# Designing a minibinder against sea louse tubulin-specific chaperone A

A lone tyrosine is the only aromatic side chain on this stretch of tubulin-specific chaperone A from Lepeophtheirus salmonis. It shares a mostly helical surface with several methionines and a mix of acidic and basic residues.

Target sequence: MDQKIKKLKIQTGVVKRLGKEKLSYRKEADMQKAKVEKMKADGRDECEVKKMNECMQESLMMIPDCHRRLENAIPELKAILNEFNSEEYNGNGDVLAAKKALEDSEEHLKAQ

Starting design, a 73-residue minibinder with three helices: SISFRAWIRRVFRFFRRRLAARKKEEDEDDEEETERFLARLLEIIFEAAEKGDDEKEIEKAIDELFFEIEAIQ

Structure prediction before any mutation:
């Protein structure tokens, strides 16, 4: 595989996965928060509630971490993508996927 | 770091969930493939520990592993 294309595909995957992971951690944190609240209302054992709350806090910590990693990954993808500016790459599937990933990443950076 | 260890645990959970799904569907070829990727993930982590690789180098190796998985599909 062309080394230049491989580099583009890898970094495209990085940006896509970071956005997806950030969203996943938000969803998981919301679910765990609801579970902690239900466990408290049901009078569940304090140790069990504490363990679920720790899982929730870990998920919440991952959101800003994914955000920072995403902010760092985007310029790197843009730099790689700039090597594909010639007309021969118009309509290239990997170039289009990279542009899509950058577009989607704007929404992921706005999400809480 | 704490966030890196949490991320590693989620990568392992991803593969374990994928393996469980493949066993439930009785798809032996996909199951073996998933086991191979899990084994490669373990190798990446053990090699990084032996070399003293930092978290960034481990992350890069895992990104390449995901690229390989996507290339098969």

The structures and the changes in binding all come from computation, and none has been measured. Each mutant is compared with the parent sequence, meaning the best design up to that point.

## Helix 1 and the target's methionines

The first mutant is A6L/R18E/A49M, with two swaps in binder helix 1 and one in helix 2. The starting design cannot be placed reliably on the target, so the old residues have no contacts to report. Per the model, binding moves sharply upward, and this becomes the parent sequence.

L6 now nestles against target M61, M62 and D65, while E18 and M49 make no lasting contact. Leucine suits flexible, greasy methionines and is the most obvious explanation, but the three swaps arrive together and none can take the credit alone.

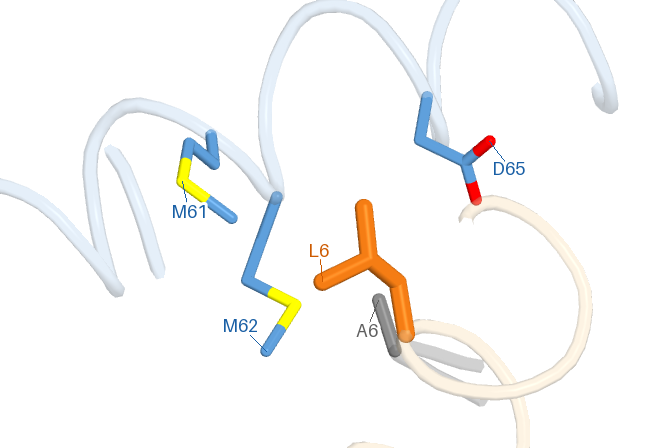
A6L beside target M61, M62 and D65, with the old binder overlaid on the new pose, the old side chain gray, the new one orange and target residues blue. In every panel, a dashed line is a polar contact in that particular model; only those that persist from model to model count as bonds in the text.

## Polar contacts on helices 3 and 1

A71E changes an alanine near the end of helix 3 that has no regular partner on the target. In this model, it appears to leave the binder better at binding, so it joins the parent sequence. E71 forms a salt bridge with target K9. The likely benefit is that glutamate supplies both the reach and the negative charge that alanine lacks.

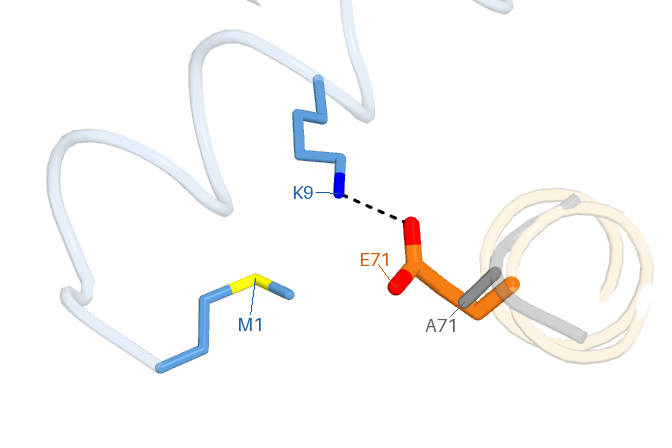
A71E with target M1 and K9.

R13A removes a helix 1 arginine that hydrogen-bonds to target S24, lies against Y25 and pairs with E28. The predicted verdict is a loss. A13 reaches none of them, and the pose shifts: binder I2 settles onto target M61, M62 and D65, while binder S3 loses its hydrogen bonds to D65 and R69. Arginine's long stem and charged tip probably help hold the whole helix in place.

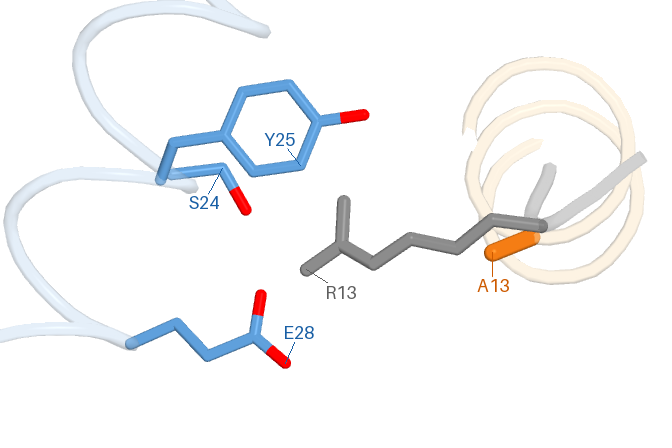
R13A with target S24, Y25 and E28.

One turn earlier, R9I replaces an arginine that rests on target M62. Predicted recognition of the target is much poorer. I9 makes no consistent contact, binder R13 comes away from S24 and Y25, and binder L6 leaves D65, although binder F14 picks up target E21. A hydrophobic residue might seem a natural partner for methionine, but isoleucine is shorter, and it also gives up a positive charge near target E58.

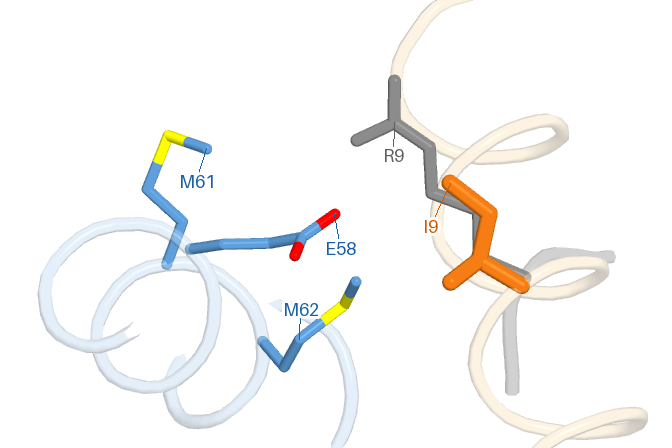
R9I with target E58, M61 and M62.

## Helix 3 against target R17

E70D shortens a glutamate that forms a salt bridge with target R17. Modelled binding moves downward. D70 keeps the bridge, but binder S3 loses its hydrogen bonds to target R69, and binder L6 trades D65 for E58. Binder R10 gains contacts with target E28 and S59. Perhaps holding the same bridge with a shorter side chain tugs the rest of the binder out of its preferred position.

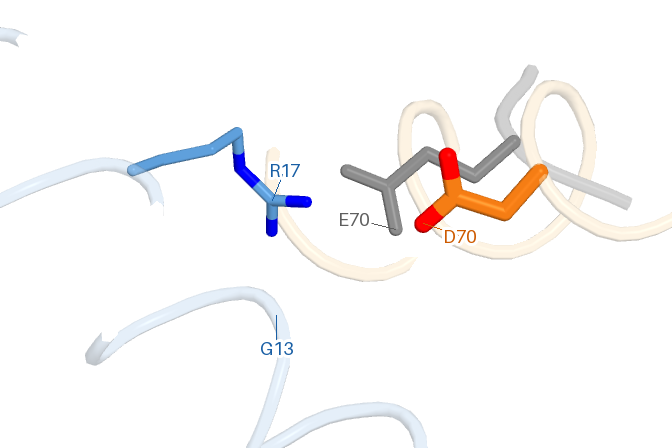
E70D with target G13 and R17.

F66L changes the phenylalanine that lies against that same target arginine. The swap appears to leave the binder worse at binding in the model. L66 still touches target R17, and binder D63 gains a salt bridge to it, but the binder's own R17 loses its bridge to target E28. An aromatic ring offers arginine a broad face and a possible cation–π interaction, which leucine probably cannot match.

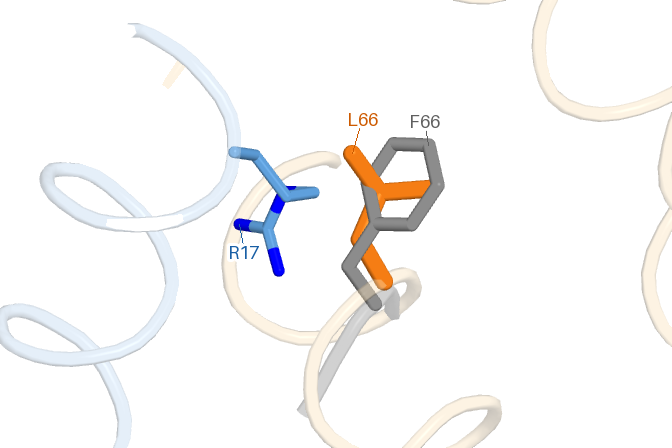
F66L with target R17.

## Helices 1 and 3 together

L6I/E70R/E71A alters the leucine on target M61, M62 and D65, along with the glutamates paired with target R17 and K9. The computed verdict is a loss. The pose shifts, I6 lies against target E58, and neither R70 nor A71 holds a contact. Binder I2 moves into the leucine's old spot, and binder S3 lets go of D65 and R69.

Undoing A71E plausibly costs something, given its earlier result, and arginine at 70 puts a positive charge near a positive part of the target. The effect of isoleucine cannot be separated from those changes.

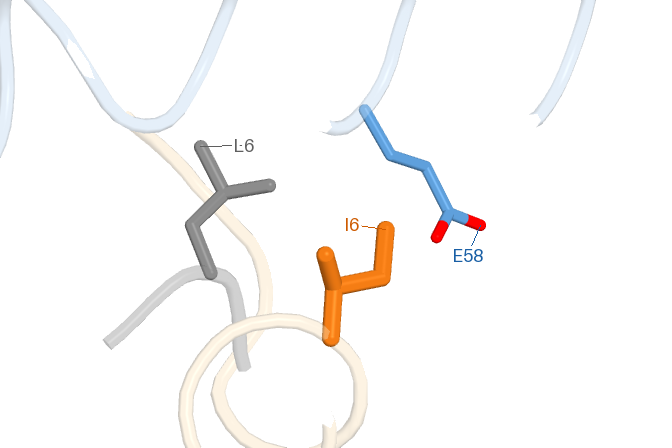
L6I near target E58, with the old binder overlaid on the new pose.

R10L/R13Y/E59I replaces three charged residues. Binder R10 lies across target E21, Y25, M62 and C66 and forms salt bridges with E21 and D65, despite the like charge of R69 nearby. Binder R13 engages S24, Y25 and E28, and binder E59 pairs with R69.

Predicted recognition is far poorer, and the model finds no dependable placement for this mutant. There are therefore no new contacts to interpret, though removing so much charge pairing at once is a reasonable suspect.

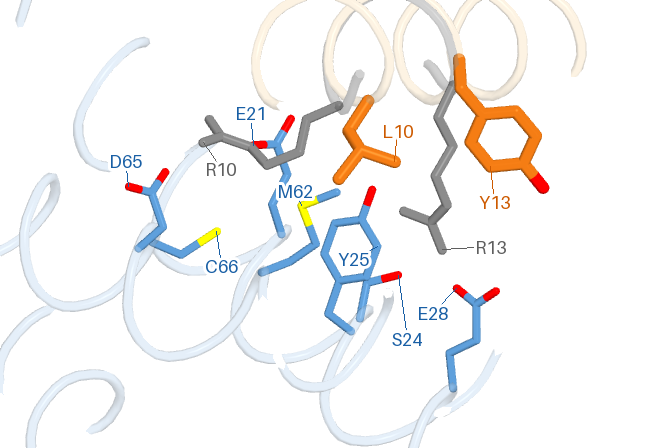
R10L and R13Y, overlaid on the parent's pose, with target E21, S24, Y25, E28, M62, D65 and C66.

## The start of helix 1

S3A takes the hydroxyl off a serine that hydrogen-bonds to target D65, R68 and R69, with its backbone also bonding to R69. Per the model, binding drops steeply. A3 merely rests against D65, and the pose shifts. Binder R9 and R10 both leave target M62, and binder L6 slides from D65 to E58, while binder I2 finds M61 and R10 finds S24. That small hydroxyl seems to fix the alignment of the helix.

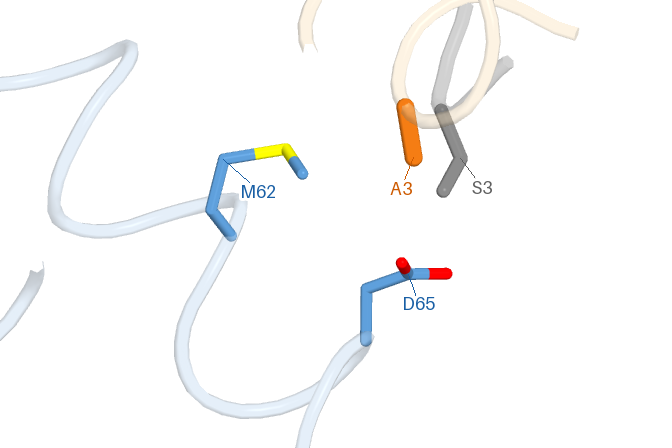
S3A with target M62 and D65, the old binder overlaid on the new pose.

S3I puts a larger, branched side chain in place of the same hydrogen-bonding serine. It appears to leave the binder much worse at binding in the model. I3 touches target M62 and D65 but makes no hydrogen bonds. Binder W7 loses R69, R9 loses M62, and L6 again moves to E58. New salt bridges, from binder R10 to target E28 and binder D63 to target R17, do not compensate. With both a small and a large nonpolar residue faring badly, the missing hydrogen bonds are the likeliest common cause.

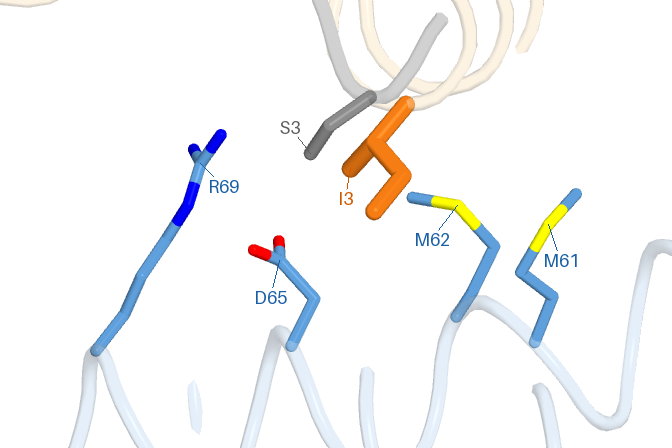
S3I with target M61, M62, D65 and R69, the old binder overlaid on the new pose.

## The middle of helix 3, and helix 2

F66D exchanges the ring lying on target R17 for a short acid. The predicted verdict is a heavy loss, and the binder no longer has a reliable pose. Aspartate could in principle pair with arginine, but taken with F66L, the result suggests that this position needs a broad nonpolar surface. The ring may also help the binder's own helices pack.

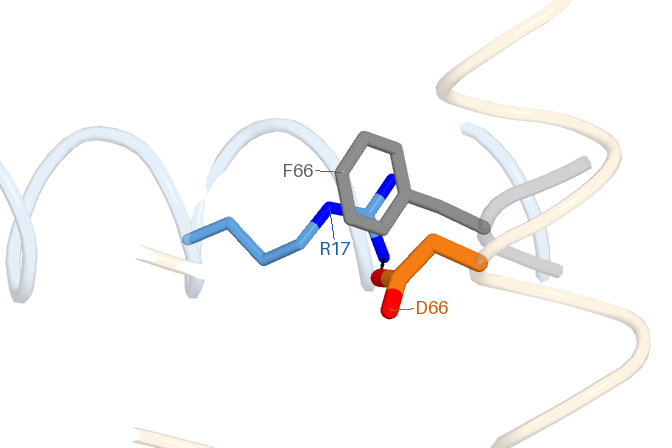
F66D with target R17.

T34M sits in helix 2, where the threonine has no persistent contact with the target. Predicted recognition is better, and the swap is carried into the parent sequence. M34 makes no such contact either, so the interface does not explain the gain. Methionine favors helices more than threonine does, and a steadier fold is one possibility.

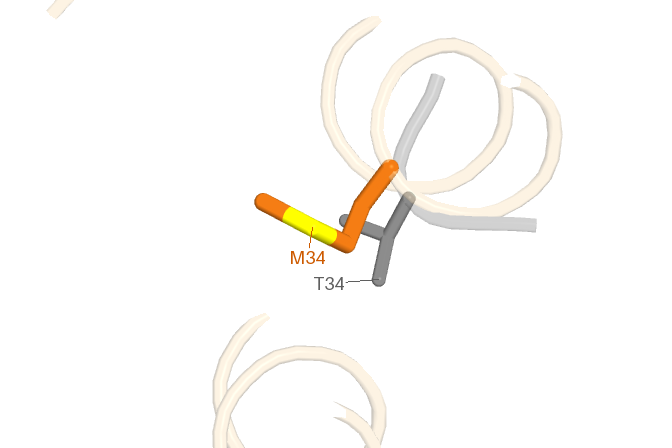
T34M, with no target residue near enough to be drawn.

## The surface around target Y25 and M62

I2V/R10F/E64Y changes an isoleucine with no regular contact, the arginine that bridges target E21 and D65, and a helix 3 glutamate that only grazes target I10. Modelled binding moves downward.

The pose shifts and brings plenty of new packing. V2 meets target M61, M62 and D65, while F10 lies on Y25, E58, S59 and M62 and makes a backbone hydrogen bond to Y25. Y64 touches target K6 and I10 and hydrogen-bonds to K6, and binder F14 reaches target R17 and K20. However, position 10 loses its salt bridges and binder S3 its bonds to D65 and R69, which may outweigh the added surface.

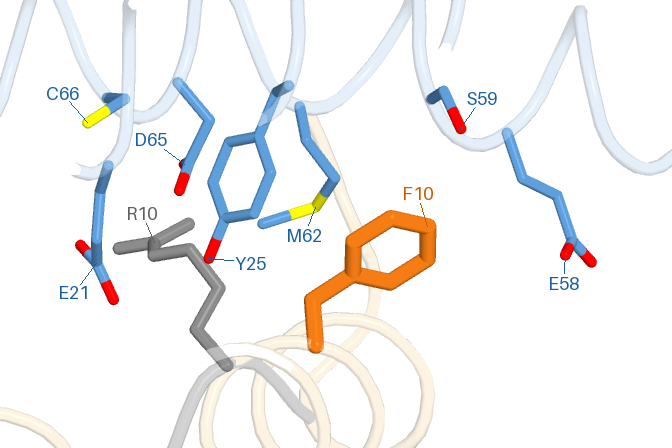
R10F with target E21, Y25, E58, S59, M62, D65 and C66.

W7L/R10F/E59M replaces that arginine together with two binder residues that engage target R69, W7 by packing and E59 by a salt bridge. In this model, the binder appears far worse at binding. F10 sits against target L18, E21, M62 and C66, but L7 and M59 only brush R69, and binder S3 again loses its hydrogen bonds. Binder F14 and R17 find new partners around target E21. Leaving R69 so poorly attended could explain the severity, although no swap is isolated here.

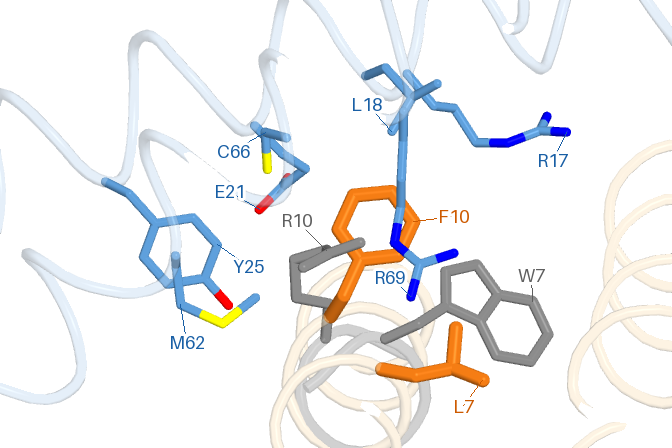
R10F and W7L with target R17, L18, E21, Y25, M62, C66 and R69.

R10M/A39K/E59M again changes the partners of target E21, D65 and R69, plus a helix 2 alanine with no target contact. The computed verdict is a large loss. M10 packs against target L18, E21 and Y25, M59 scarcely reaches R69, and K39 finds no partner. Binder R9 leaves M62, while binder D63 gains a bridge to target R17. Methionine can imitate arginine's stem but not its charge. Every mutant that changes both R10 and E59 ranks far lower, which points to their salt bridges without showing which matters more.

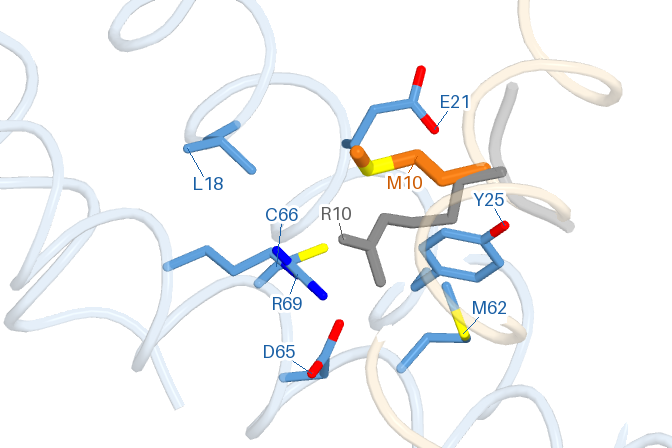
R10M with target L18, E21, Y25, M62, D65, C66 and R69.

## Helix 2 and the two sides of the interface

E32K reverses the charge of a helix 2 residue that has no stable contact with the target. Predicted recognition is poorer. K32 has no partner either, and the only change of note is that binder L6 gains a contact with target M61, which it has not held consistently. The contacts do not account for this result.

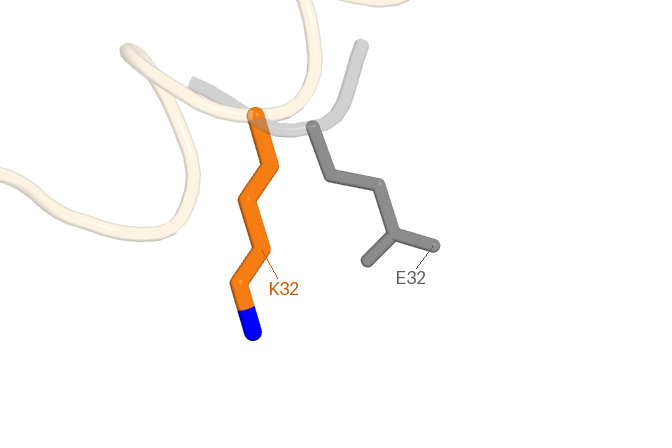
E32K, with no target residue within drawing range.

R9I/R13N/F67E spans both contacting helices. In the current parent sequence, R9 pairs with target E58 as well as resting on M62, and R13 engages S24, Y25 and E28. Binder F67 lies against target M1, K6, K9 and I10. Per the model, binding falls sharply.

I9 touches M62 this time but cannot form the salt bridge, N13 keeps only a hydrogen bond to Y25, and E67 touches just K9 and I10. Binder R17 also loses target E28. R9I was very costly alone, so this mutant says little about F67E itself.

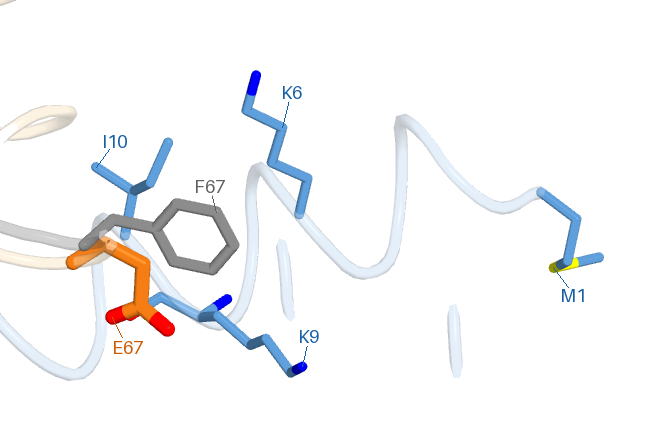
F67E with target M1, K6, K9 and I10.

## What the target wants from a binder

The best design overall is A6L/R18E/T34M/A49M/A71E. It has a confidently modelled interface and is predicted to bind far better than the starting design.

Final sequence: SISFRLWIRRVFRFFRRELAARKKEEDEDDEEEMERFLARLLEIIFEAMEKGDDEKEIEKAIDELFFEIEEIQ

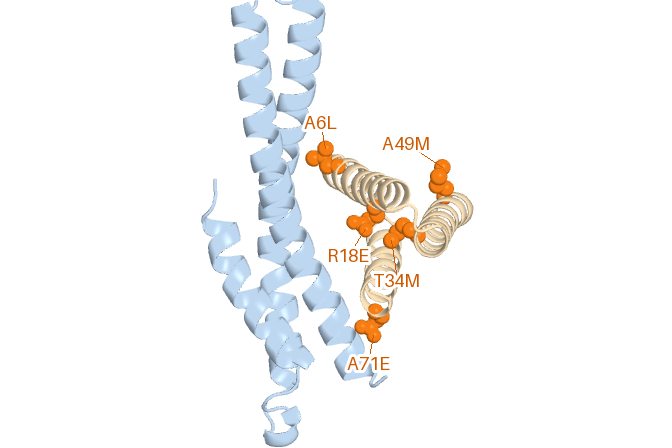
The final complex, with the target pale blue, the binder pale orange and side chains that differ from the start shown as orange spheres.

On binder helix 1, the predictions favor a small hydrogen-bonding serine at 3 for target D65 and R69, followed by long, positively charged side chains. Binder R9 serves target E58 and M62, R10 spans E21 and D65, R13 meets S24, Y25 and E28, and R17 also pairs with E28. Binder L6 packs on M62 and D65, and W7 on R69. The evidence is most direct for positions 3, 9 and 13, each of which was changed alone.

On helix 3, they favor an aromatic ring at 66 and a full-length glutamate at 70, both facing target R17, plus glutamate at 71 for target K9. Binder E59 pairs with target R69, D63 rests on V14, and F67 covers the patch around I10, though none of these was tested alone. Methionine at 34 and glutamate at 32 are preferred on helix 2, for reasons the contacts do not reveal.

The predictions argue against making position 3 nonpolar, trading the interface arginines for hydrophobic or short residues, shortening E70 or giving up the ring at 66. New packing elsewhere repeatedly fails to make up for lost hydrogen bonds and salt bridges.